Researcher: A tryptophan on a strand near the start of the chain marks our site on the VOC domain of CFP32, a putative glyoxylase from Mycobacterium tuberculosis.

The target is: TLIWNELLTDKPDLALAFYEAVVGLTHSSMEIAAGQNYRVLKAGDAEVGGCMEPPMPGVPNHWHVYFAVDDADATAAKAAAAGGQVIAEPADIPSVGRFAVLSDPQGAIFSVLKP

The starting minibinder, of 74 residues, is: SIKSPAAGLALPLYAMVAYAMRFGDLEELEEFLEYLEGMSFDDFEDEEDRRAARENKRFFIRKLRREIERRRRQ

Predicted complex (target, then binder):
Amino acid sequence: TLIWNELLTDKPDLALAFYEAVVGLTHSSMEIAAGQNYRVLKAGDAEVGGCMEPPMPGVPNHWHVYFAVDDADATAAKAAAAGGQVIAEPADIPSVGRFAVLSDPQGAIFSVLKP
Amino acid sequence: SIKSPAAGLALPLYAMVAYAMRFGDLEELEEFLEYLEGMSFDDFEDEEDRRAARENKRFFIRKLRREIERRRRQ
């Protein structure tokens, strides 16, 4: 199940105005550094994702999706066996869960999380 | 569903750590480290959220620093 959706973009304010106009996403903002905000995306009252500027250069504007899974290690192994790649091996993120970054056989990158 | 702003932010941060370690050069890793080091969570309303965000920040910084040090020795 999709659990989180992250927009990485060099122009968050412009992008979020676009998504509000087109699909009705709203957001709340919180400052996380001088001049840097993390934005939590909302569909109605539901928090469904986030938006931030990439923290390093060279990252194209894109959406990154996160799937909740029953077992991050088993899912990473299944992805590799099915022709995908493990970009980052499963690891525990404190207070969040077990997380991996994978790609499908066509190169689309996504993440899985066991909370 | 993701239950807090801290958990929501941790996901893209670690995905970007993974990306940087796989595809980034030393200068990009150092820029990301500076970004993480400048983060503050005072705007998070919930104390438990602030604590979790700070713990995650320390975890991500440790991973980047280890990789940067590894590359500097090469």

Modeller: Every complex here is a computed model, so structures and binding outcomes alike are predicted, not measured. The binder's first helix lies across the target's strands, meeting that tryptophan, W4, and target Y38 and Y66. Each step mutates the parent, the best binder so far.

Researcher: What does I2W/P12R do?

Modeller: The modelled interface deteriorates sharply. In the first helix, P12 rests against target E6, Y38 and M52. Arginine keeps only M52 and hydrogen-bonds to the target's N37 backbone, while the binder shifts. W2 retains the isoleucine's partners. Either larger side chain could be displacing the helix.

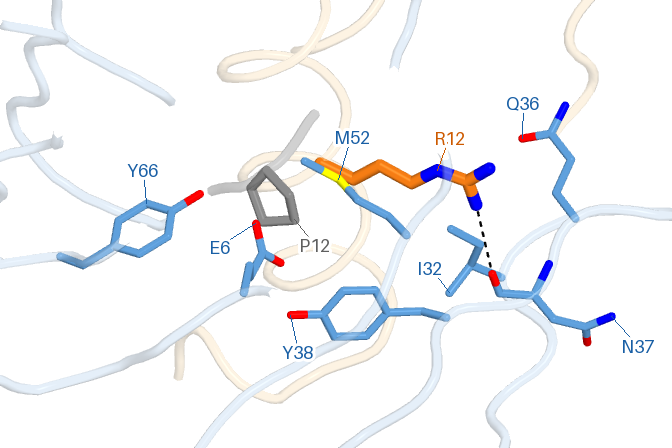
P12R near target E6, N37, Y38 and M52, with the old side chain gray, the new orange and target residues blue. Throughout, dashed lines are the polar contacts of just the one model drawn; the text counts only contacts that most of the models share.

Researcher: And G8A/L11I/F44I?

Modeller: Again it deteriorates greatly. Isoleucine at 11 stays among the target's aromatic rings but loses target L113 and the backbone hydrogen bond to target Y66. Loop residue 44 lets go of target M30 and I32, and the pose moves. No single mutation can be blamed.

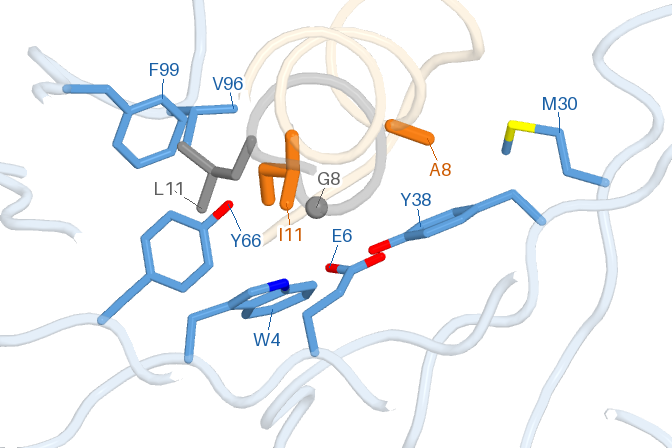
L11I and G8A beside target W4, M30, Y66 and F99.

Researcher: How does A20I/R22Y/Y35R/D43R fare?

Modeller: The interface deteriorates in the model. R43 turns a like-charge pairing with target E31 into a salt bridge, and positions 20 and 22 keep their partners. But in the second helix, R35 trades packing against target M52 and P55 for hydrogen bonds, which may not repay the lost nonpolar contact.

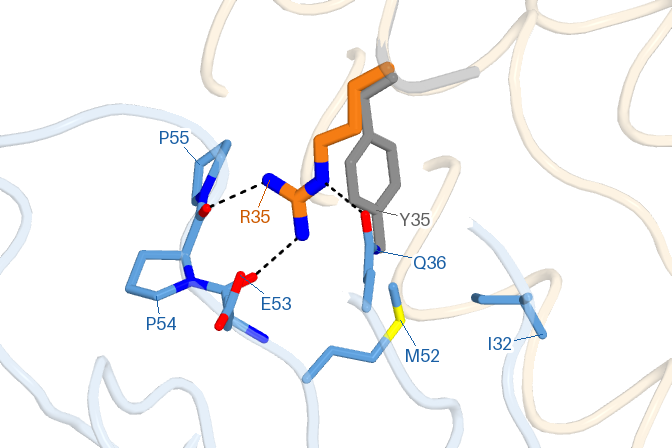
Y35R with target Q36, M52, E53, P54 and P55.

Researcher: What about L11T/M16A/M39L?

Modeller: The modelled interface is essentially unchanged, so the parent stays. T11 retains only target Y66, A16 only target P55, and L39 still meets target I32. New packing elsewhere, including binder L9 against target M52, may offset the smaller side chains.

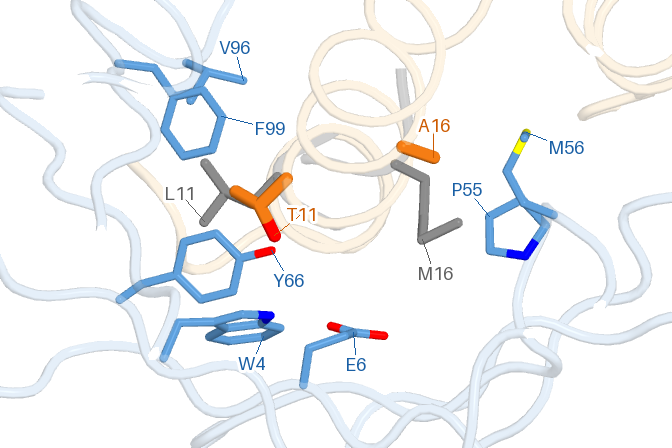
L11T and M16A near target W4, P55, M56 and Y66.

Researcher: What follows from I2F/G8F?

Modeller: The modelled interface deteriorates. F2 leaves target W4 and reaches target L113 and P115. F8 lies against target W4 and E47 but lacks glycine's backbone hydrogen bond to W4. A ring may be too bulky where the helix approaches the strands so closely.

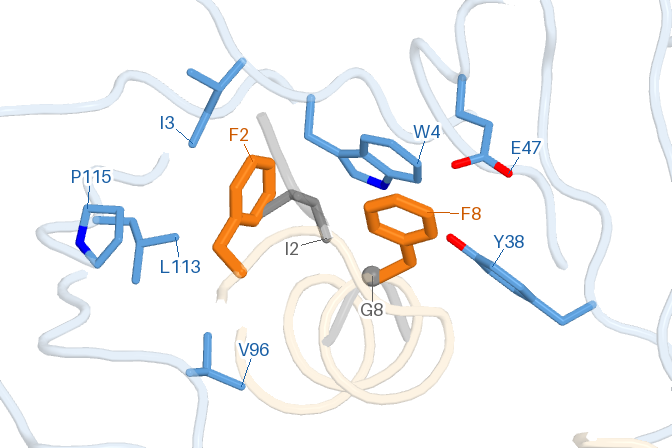
I2F and G8F near target W4, E47 and L113, with the old binder overlaid on the new pose.

Researcher: And L11W/A20N?

Modeller: It deteriorates severely, with no reliable placement of the binder, so contacts cannot explain it. Tryptophan might overfill the aromatic pocket around binder L11, or polar asparagine might suit target M56 poorly.

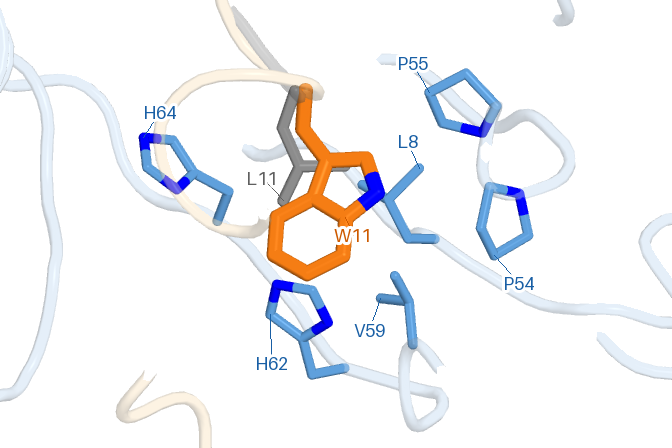
L11W near target L8, P54, P55 and H64, with the old binder overlaid on the new pose.

Researcher: What happens with Y19L/S40T?

Modeller: The modelled interface improves slightly, making this the parent. In the first helix, Y19 touches target M56, whereas leucine meets target I109, plausibly a better aliphatic match. Binder R22 also gains a hydrogen bond to the target's I87 backbone. Loop residue T40 preserves the backbone pairing with target I32.

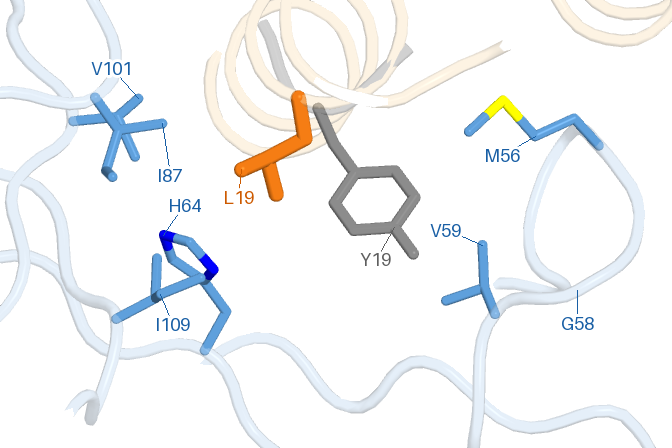
Y19L with target M56, I87, V101 and I109.

Researcher: How about G8A/A15T/E28S?

Modeller: This step improves the modelled interface and is carried forward. A15 lies against target Y66 and F99; threonine instead touches target H64 and hydrogen-bonds to target Y66 and S111, suggesting that a hydroxyl suits this polar spot. A8 packs against target W4, and S28 swaps target P57 for M56. G8A is thus compatible with improvement, despite its earlier showing.

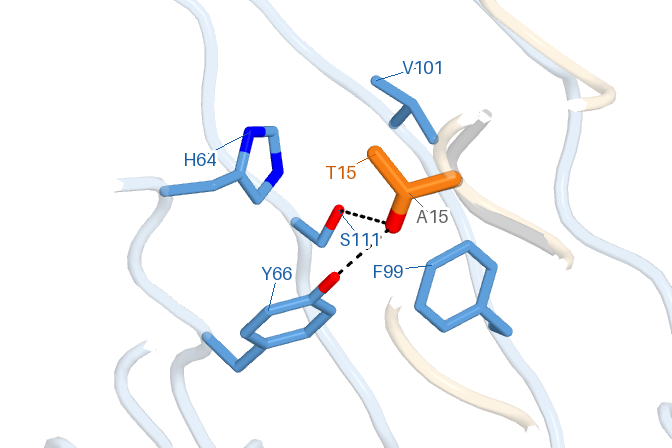
A15T among target H64, Y66, F99 and S111.

Researcher: And F32Y/T40E?

Modeller: The modelled interface holds level, and the parent stays. Either ring at 32 covers target P55 and M56. Position 40 pairs with target I32 through its backbone, which probably explains its tolerance.

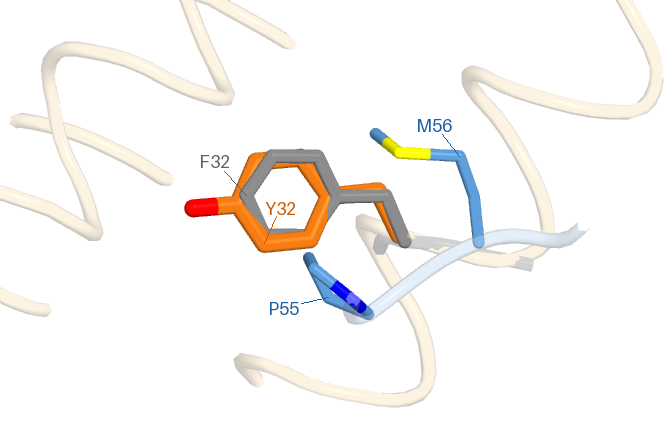
F32Y beside target P55 and M56.

Researcher: What does M16L/E31R/Y35F/N56Q give?

Modeller: The modelled interface improves, and this becomes the parent. L16 keeps target L8 and exchanges target P55 for M52, P54 and M56. F35 retains the tyrosine's partners and adds target I32, while R31 stays on target P57. In the third helix, N56 only grazes the target, but the longer glutamine hydrogen-bonds to its P94 backbone. Fuller hydrophobic packing and that bond may both contribute.

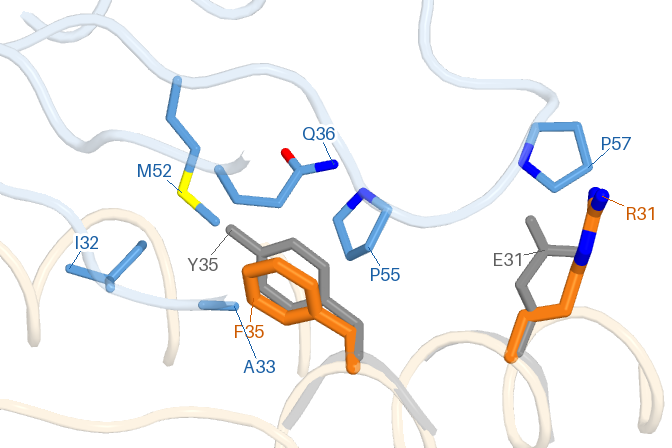
Y35F and E31R with target I32, Q36, M52, P55 and P57.

Researcher: What about L11M/A53G?

Modeller: There is a slight deterioration of the modelled interface. M11 keeps leucine's aromatic neighbours but loses the backbone bond to target Y66. Position 53 has no lasting target contact either way, though glycine could loosen the third helix.

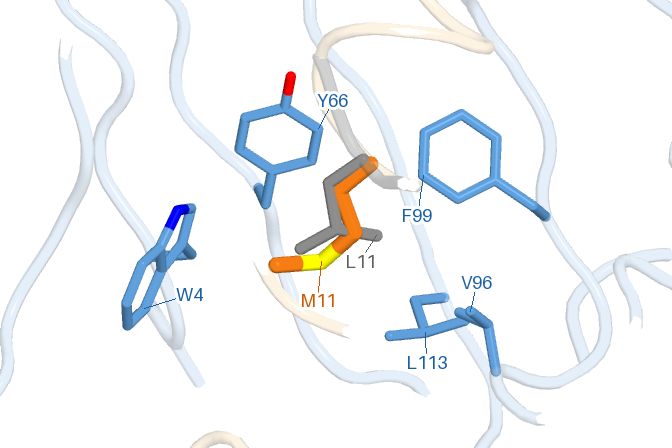
L11M among target W4, Y66 and F99.

Researcher: And L11M within I2V/A7M/L11M?

Modeller: The modelled interface is about as good as the parent's, which stays. V2 still touches target W4, M7 reaches target P115, and M11 adds target L113 while losing its bond to target Y66. These changes may cancel.

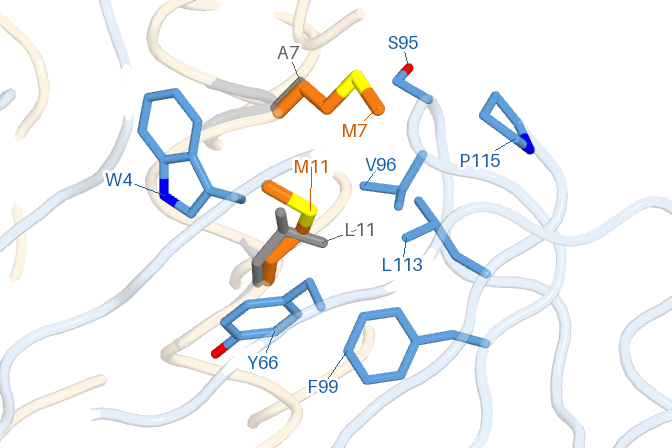
L11M and A7M near target W4, Y66, L113 and P115.

Researcher: How does A7M/L11M/D43S compare?

Modeller: Again there is no appreciable change, and nothing is kept. M7 only brushes the target, and M11 now retains the bond to target Y66. Serine, like aspartate, hydrogen-bonds to the target's E31 backbone, so a charge at 43 seems dispensable.

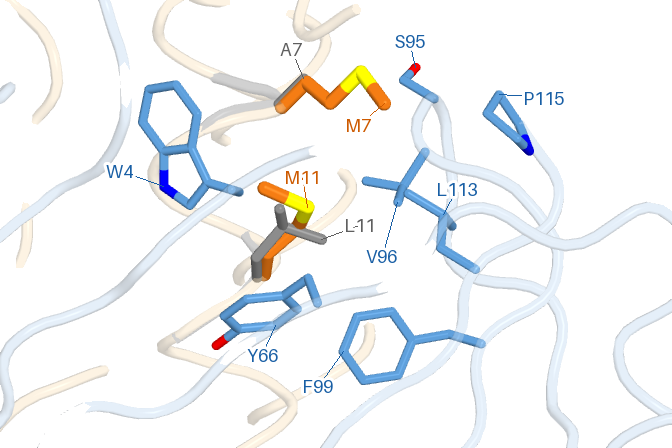
L11M and A7M with target Y66, S95, V96 and P115.

Researcher: What comes of P12D/F59K?

Modeller: The modelled interface neither improves nor deteriorates noticeably, leaving the parent in place. D12 hydrogen-bonds to target W4, Y38 and Y66, but sits near negatively charged target E6. K59 gives up the ring's contact with target P94. The new bonds may just balance repulsion and lost packing.

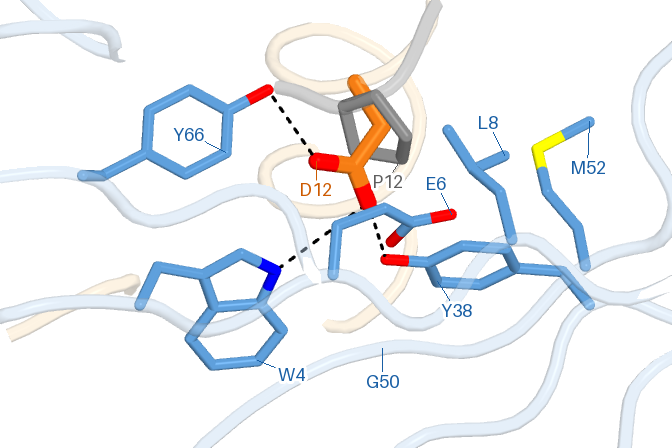
P12D among target W4, E6, Y38 and Y66.

Researcher: And T15V/T40E?

Modeller: The modelled interface stays much the same, and neither mutation is adopted. Valine, shaped like threonine, replaces the hydrogen bond to target Y66 with packing against target Y66 and F99, so the hydroxyl appears optional. E40 keeps the backbone pairing.

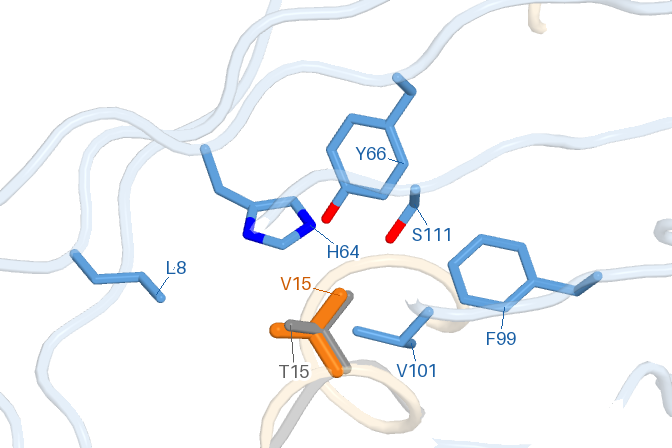
T15V beside target H64, Y66 and F99.

Researcher: Which design is best overall?

Modeller: The one carrying G8A/A15T/M16L/Y19L/E28S/E31R/Y35F/S40T/N56Q. Its interface is confidently predicted and greatly improved over the start.

Its sequence is: SIKSPAAALALPLYTLVALAMRFGDLESLERFLEFLEGMTFDDFEDEEDRRAAREQKRFFIRKLRREIERRRRQ

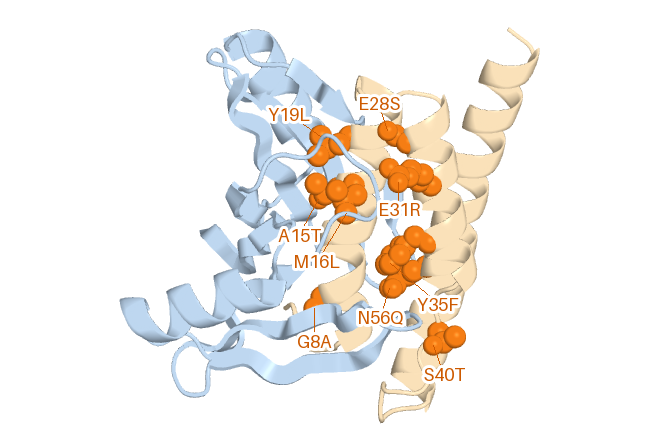
The whole final complex, target pale blue and binder pale orange, with side chains that differ from the start as orange spheres.

Researcher: What does this target want from a binder?

Modeller: The predictions favor a largely nonpolar first helix across the strands: a small residue at 8 beside target W4, leucine at 11 among the aromatic rings, proline at 12 against target Y38, threonine or valine at 15, and leucines at 16 and 19. Methionine or threonine at 11 and aspartate at 12 are tolerated in some combinations.

Around that helix, they favor rings at 32 and 35 over target P55 and its neighbours, backbone pairing from 40 to target I32, and glutamine at 56 reaching target P94. They disfavor designs with bulky replacements at 2, 8, 11 or 12, or arginine at 35, though each of these comes with other mutations, so individual blame remains an inference.